The target is Ribonuclease VapC.

Target sequence: MIGLDTNVLVRYMAQDDPIQSKIATDFIERRLTDSDPGFTSIVAMAETAWVLQHAYGLSGAEVARAIERTLQTDVLVVENEQEIFTATVALREGRGSFADALIAALGARAGCSATVTFDRRALRLPGFELLSVP

Starting minibinder: SEAEEIVEDIEENIDKVKDESLRALFLFSAWQKLVELVENGEDVEEAKEGKEKIKNLMKEFGFNDLADFLEEFEN

All structures and binding effects here are computed, and none has been tested experimentally.

Q: What happens when the binder's Val7 goes to Ala, Val35 to Tyr and Asp65 to Glu? Only Val35 reaches the target, grazing its Trp50 and His54.

A: Predicted binding is improved, and this becomes the template, the design that later swaps build on. Tyr35 rests against target Trp50 and Glu65 brushes target Glu47, though binder Glu36 and Glu39 lose polar contacts. Pairing two aromatic rings plausibly helps, but the trial isolates no single swap.

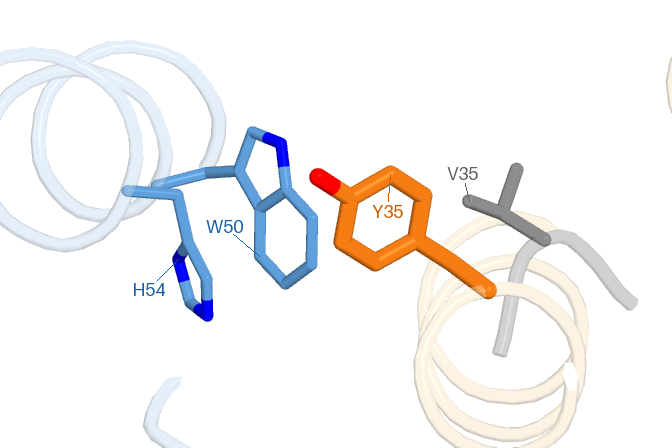
Val35 to Tyr, with the old side chain gray, the new one orange, and target Trp50 and His54 blue. Each close-up shows one of several predicted models, with close polar atoms joined by dashes; the text follows the consensus of the predictions, so the two can differ.

Q: How about Ser29 to Leu, Leu66 to Phe and Leu70 to Glu? Ser29 hydrogen-bonds to target Asp100, Leu66 leans on target Glu47, and Leu70 has no steady target contact.

A: Predicted binding is sharply reduced. Leu29 presses on target Asp100 and Ile103 without the hydrogen bond, and binder Lys33 loses its salt bridge to that aspartate. Covering a charge with a greasy side chain may be costly.

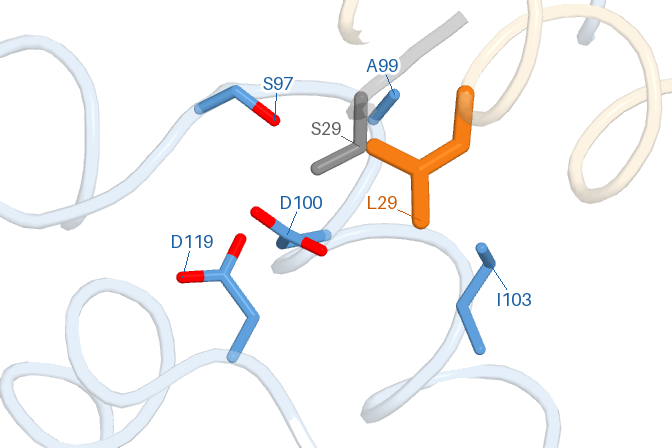
Ser29 to Leu, near target Asp100 and Ile103.

Q: What comes of Glu2 to Ser, Lys16 to Pro and Phe28 to Val? Glu2 pairs with target Arg121, Lys16 is off the interface, and Phe28 covers target Ala46, Glu47 and Trp50.

A: The set is predicted to be very harmful. The Glu2 salt bridge disappears, and Val28 only skims target Val43. Losing the ring probably leaves a gap, while proline may disturb the binder's first helix.

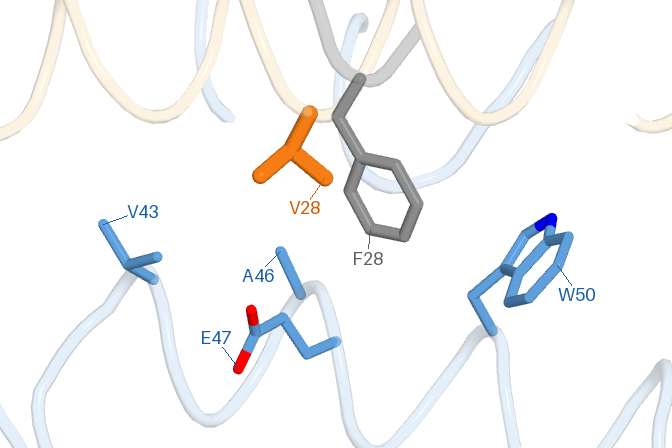
Phe28 to Val, with target Val43, Ala46, Glu47 and Trp50.

Q: And Glu5 to Ile with Lys33 to Asp? Glu5 has no target partner, while Lys33 forms salt bridges with target Asp100 and Asp119 and touches Arg121.

A: Predicted binding is essentially unchanged, so the template stays. Asp33 sits near both target aspartates but pairs with Arg121, which may offset the repulsion.

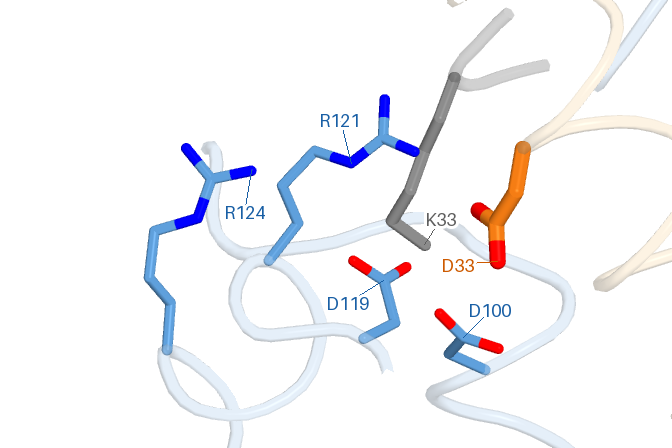
Lys33 to Asp, among target Asp100, Asp119 and Arg121.

Q: What do Phe26 to Thr and Phe73 to His do? Phe26 lies against target Ile103, and Phe73 against target Trp50 and His54.

A: They are predicted to be helpful, and both join the template. Thr26 only grazes target Ile103, His73 keeps target Trp50, and binder Glu36 regains a salt bridge to target Arg121. With less packing than before, the contacts don't clearly explain the gain.

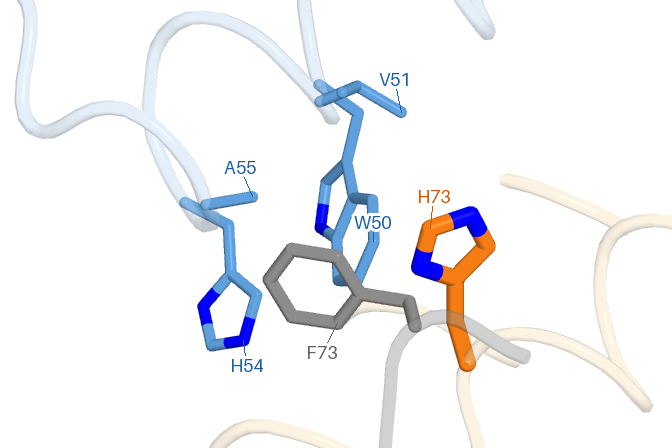
Phe73 to His, beside target Trp50 and His54.

Q: What if Glu4 goes to Lys, Asp9 to Glu and Glu72 to Lys? Glu4 is off the interface, Asp9 brushes target Phe118, and Glu72 brushes target Asn7.

A: These swaps are predicted to be harmless, but are not kept. Glu9 meets target Phe118 more fully, while both lysines stay peripheral, perhaps why reversing those charges matters little.

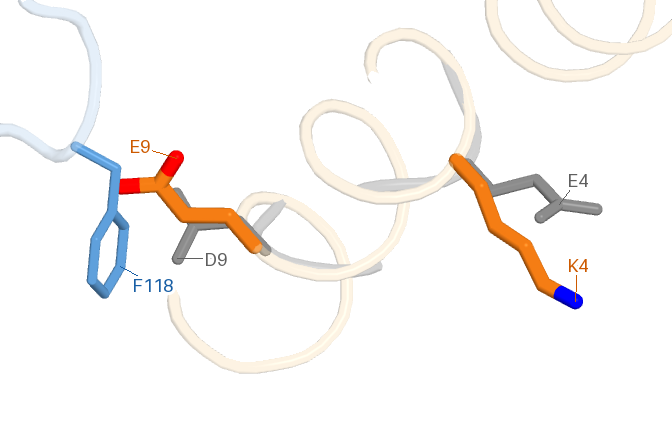
Asp9 to Glu and Glu4 to Lys, with target Phe118.

Q: How do Ser21 to Lys, Tyr35 to Phe and Glu74 to Ala fare? Ser21 skims target Ile42, Glu79 and Leu106, Tyr35 contacts target Trp50 and His54, and Glu74 has no target partner.

A: Predicted binding is reduced. Lys21 gains a salt bridge to target Glu79 and a hydrogen bond to Asn80, and Ala74 reaches target Trp50. However, Phe35 loses target His54 and binder His73 leaves Trp50, which may outweigh those additions.

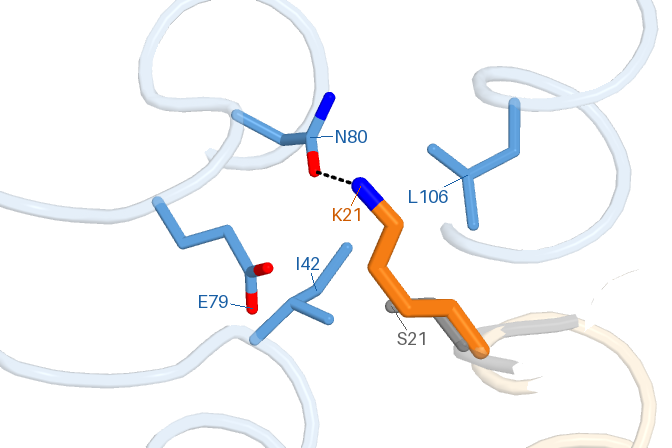
Ser21 to Lys, near target Ile42, Glu79 and Asn80.

Q: What about Leu25 to Val, Trp31 to Tyr and Phe69 to Val? Leu25 nestles against target Ile42, Leu102 and Ile103. Both aromatics touch target Trp50, with Phe69 also covering Thr6, Glu47 and Val51.

A: Predicted binding is greatly reduced. Val25 keeps its neighbors, but Tyr31 and Val69 both let go of target Trp50, the likelier source of damage.

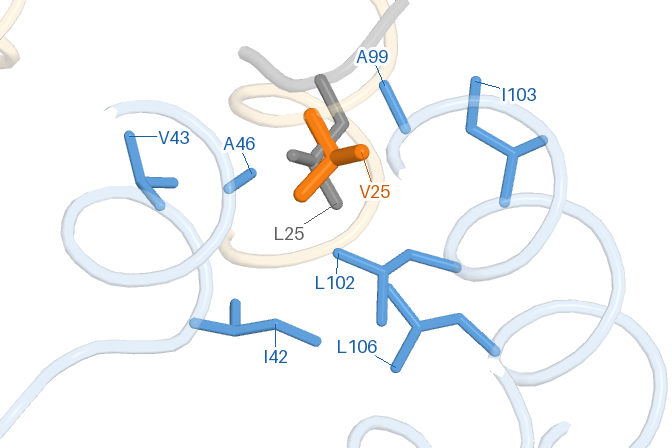
Leu25 to Val, among target Ile42, Ala99, Leu102 and Ile103.

Q: What follows from Leu22 to Pro, Glu65 to Pro and Leu66 to Phe? Leu22 rests on target Ile103 and Leu106, Glu65 grazes target Glu47, and Leu66 meets target Val43 and Glu47.

A: Together they are predicted to be very harmful. Pro22 loses target Ile103 and Pro65 loses contact altogether, while Phe66 keeps both neighbors. Proline lacks a backbone NH, so it may also unsettle these helices.

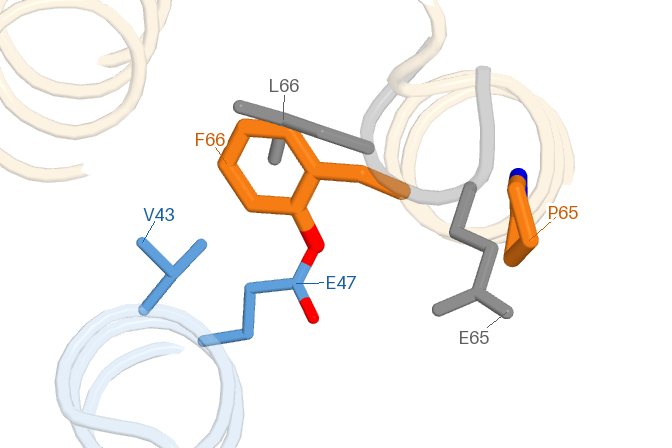
Leu66 to Phe and Glu65 to Pro, with target Val43 and Glu47.

Q: Suppose Ser21 goes to Ala, Phe28 to Val and Glu36 to Lys? Ser21 touches the target lightly, Phe28 covers its Ala46, Glu47 and Trp50, and Glu36 pairs with its Arg121.

A: Predicted binding is severely reduced, and the binder cannot be placed reliably. Losing the ring and putting lysine near arginine are both plausible causes.

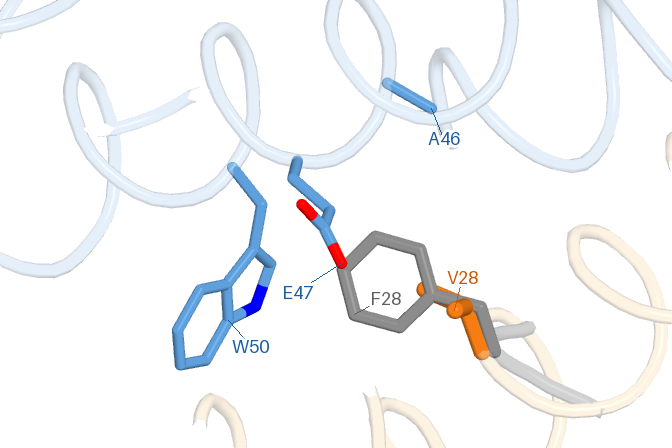
Phe28 to Val, with target Ala46, Glu47 and Trp50.

Q: What is the effect of Leu25 to Phe, Gln32 to Asn and Glu39 to Leu? Leu25 sits on the hydrophobic patch around target Ile103, Gln32 lies along target Trp50, and Glu39 has no steady partner.

A: The combination is predicted to be very harmful. No dependable binding arrangement emerges, so crowding by Phe25 is only a guess.

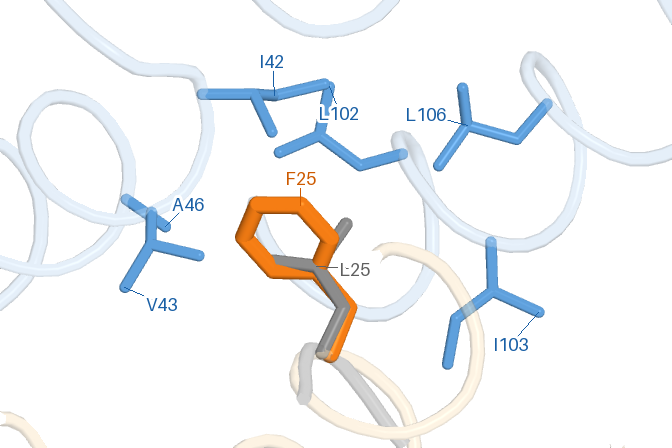
Leu25 to Phe, near target Ile42, Leu102 and Ile103.

Q: How about Phe28 to Tyr with Glu65 to Arg? Both old residues touch target Glu47, and Phe28 also meets target Ala46 and Trp50.

A: Predicted binding is sharply reduced, leaving the binder's position uncertain. The added hydroxyl may not fit, though the arginine could also be responsible.

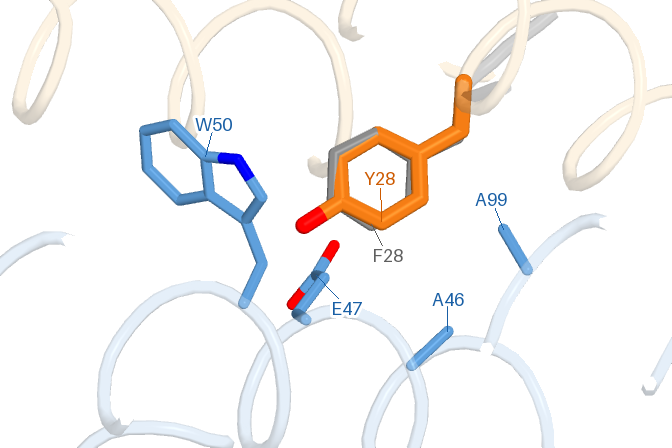
Phe28 to Tyr, beside target Ala46, Glu47 and Trp50.

Q: And Phe28 to Trp with Phe69 to Leu? Both phenylalanines lie against target Glu47 and Trp50.

A: This pair is predicted to be strongly harmful. Without a trustworthy complex to inspect, one can only suspect that these sites prefer phenylalanine's shape.

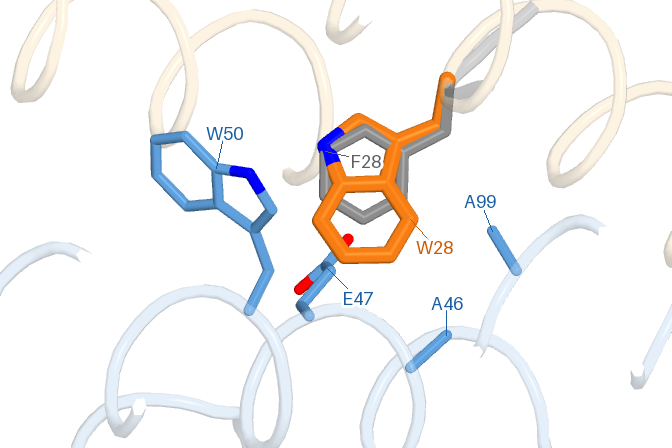
Phe28 to Trp, beside target Ala46, Glu47 and Trp50.

Q: What happens with Thr26 to Lys and Tyr35 to Val? Thr26 skims target Ile103, and Tyr35 rests on target Trp50 and His54.

A: Predicted binding is greatly reduced. Lys26 leans on target Ile103, but Val35 makes no steady contact, and binder Phe69 slips off target Thr6. As in the first trial, tyrosine's reach seems useful.

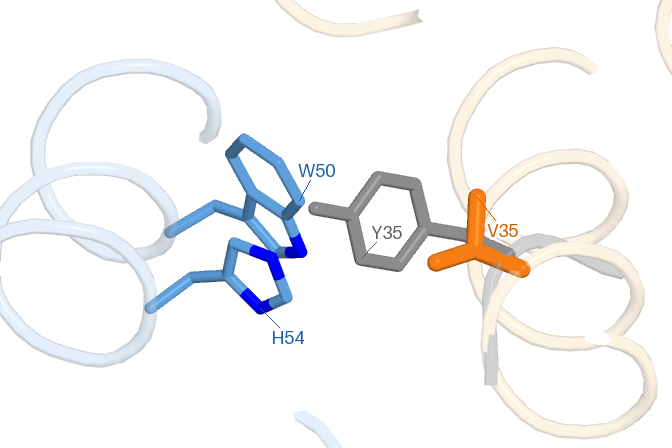
Tyr35 to Val, with target Trp50 and His54.

Q: What do Leu22 to Phe, Ala24 to Gly and Phe69 to Ile bring? Leu22 contacts target Ile103 and Leu106, Ala24 brushes target Val43, and Phe69 spans target Thr6, Glu47, Trp50 and Val51.

A: They are predicted to be very harmful. Phe22 and Gly24 keep their neighbors, while Ile69 gains target Asn7 but loses Trp50 and Val51. That loss probably matters, and glycine may loosen its helix.

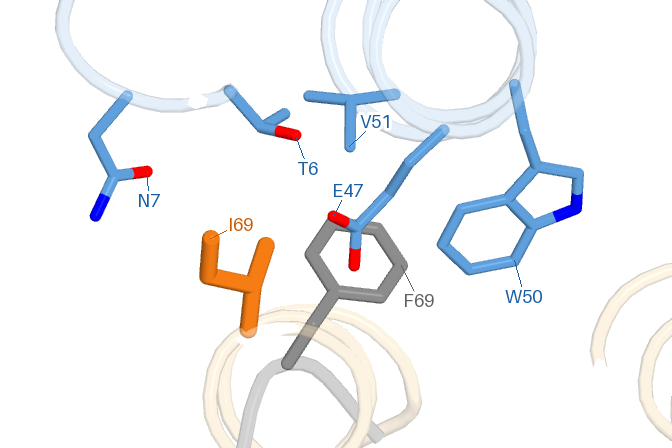
Phe69 to Ile, among target Thr6, Asn7, Glu47, Trp50 and Val51.

Q: How do Glu2 to Asp, Glu39 to Asp and Leu70 to Val fare? None of the old residues steadily touches the target.

A: Predicted binding is improved, and all three enter the template. Asp39 hydrogen-bonds to target His54, while the others stay off the interface. The shorter acid may be better positioned, though its contribution isn't isolated.

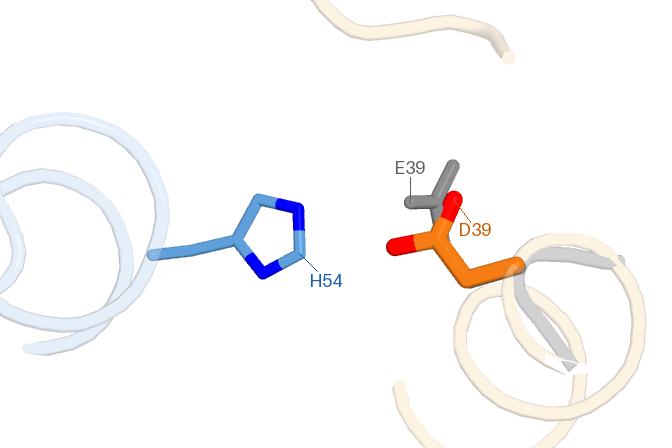
Glu39 to Asp, beside target His54.

Q: What about Ser29 to Asn, Glu65 to Asp and Leu66 to Phe? Ser29 hydrogen-bonds to target Asp100, Glu65 sits near the like-charged target Glu47, and Leu66 contacts target Val43 and Glu47.

A: Predicted binding is sharply reduced. Asn29 hydrogen-bonds to target Ser97 and Asp100 and touches Ala99 and Ile103, while binder Phe69 loses target Thr6. The contacts offer little explanation, though extra bulk at binder position 29 or 66 may shift the fit.

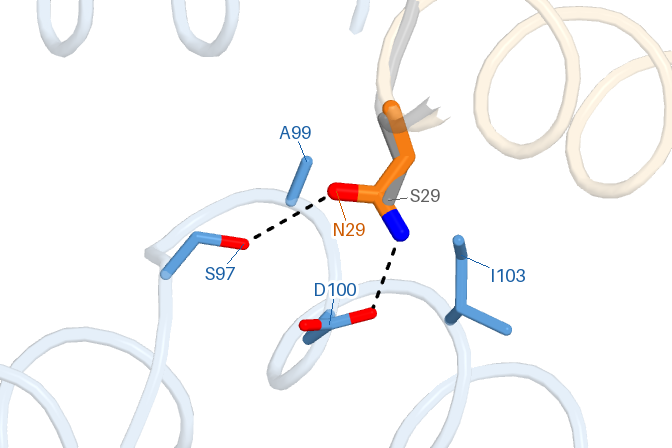
Ser29 to Asn, with target Ser97, Ala99, Asp100 and Ile103.

Q: What comes of Asp9 to Lys, Phe28 to Trp and Leu66 to Ala? Asp9 meets target Phe118, Phe28 covers target Ala46, Glu47 and Trp50, and Leu66 rests on target Val43 and Glu47.

A: The trio is predicted to be very harmful. Lys9 and Trp28 keep the same partners, but Ala66 hardly reaches its own. Alanine may be too small there, or tryptophan too bulky at position 28.

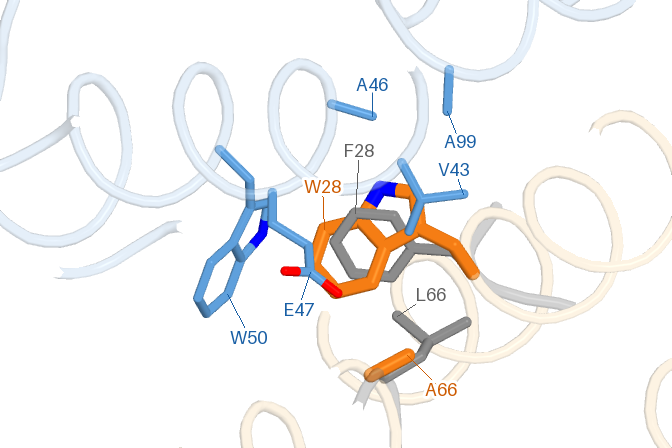
Phe28 to Trp and Leu66 to Ala, near target Val43, Ala46, Glu47 and Trp50.

The best design comes from the sixteenth trial, with predicted binding greatly improved over the start and a confidently modeled interface. It carries Glu2 to Asp, Val7 to Ala, Phe26 to Thr, Val35 to Tyr, Glu39 to Asp, Asp65 to Glu, Leu70 to Val and Phe73 to His.

Final sequence: SDAEEIAEDIEENIDKVKDESLRALTLFSAWQKLYELVDNGEDVEEAKEGKEKIKNLMKEFGFNELADFVEEHEN

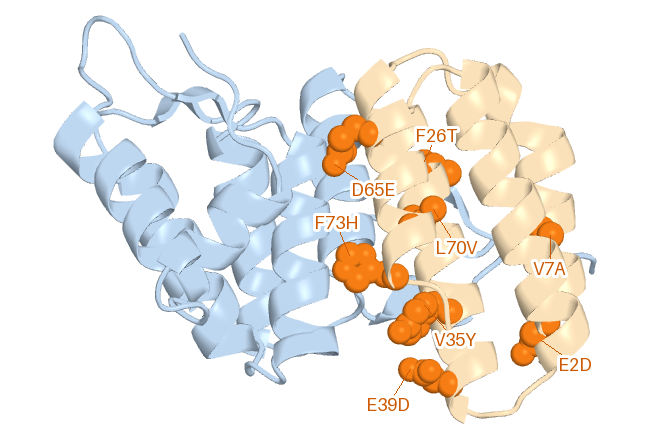
The final complex, with the target pale blue, the binder pale orange and the changed side chains as orange spheres.

The predictions favor a binder that surrounds target Trp50, using Phe28, Trp31, Gln32, Tyr35, Phe69 and His73. Phenylalanine looks especially valuable at 28 and 69: every trial replacing either greatly reduces predicted binding, although always alongside other swaps. Binder Tyr35 and Asp39 add hydrogen bonds to target His54.

Around this center, the models favor leucines at binder positions 22 and 25 for the hydrophobic patch around target Ile103, another at 66 against target Val43 and Glu47, and a small serine at 29 to bond with target Asp100. Charge appears more negotiable at binder positions 4, 33 and 72. The predictions argue against resizing the central side chains, putting proline or glycine into the helices, and trading contact with target Trp50 and His54 for extra bonds at the rim.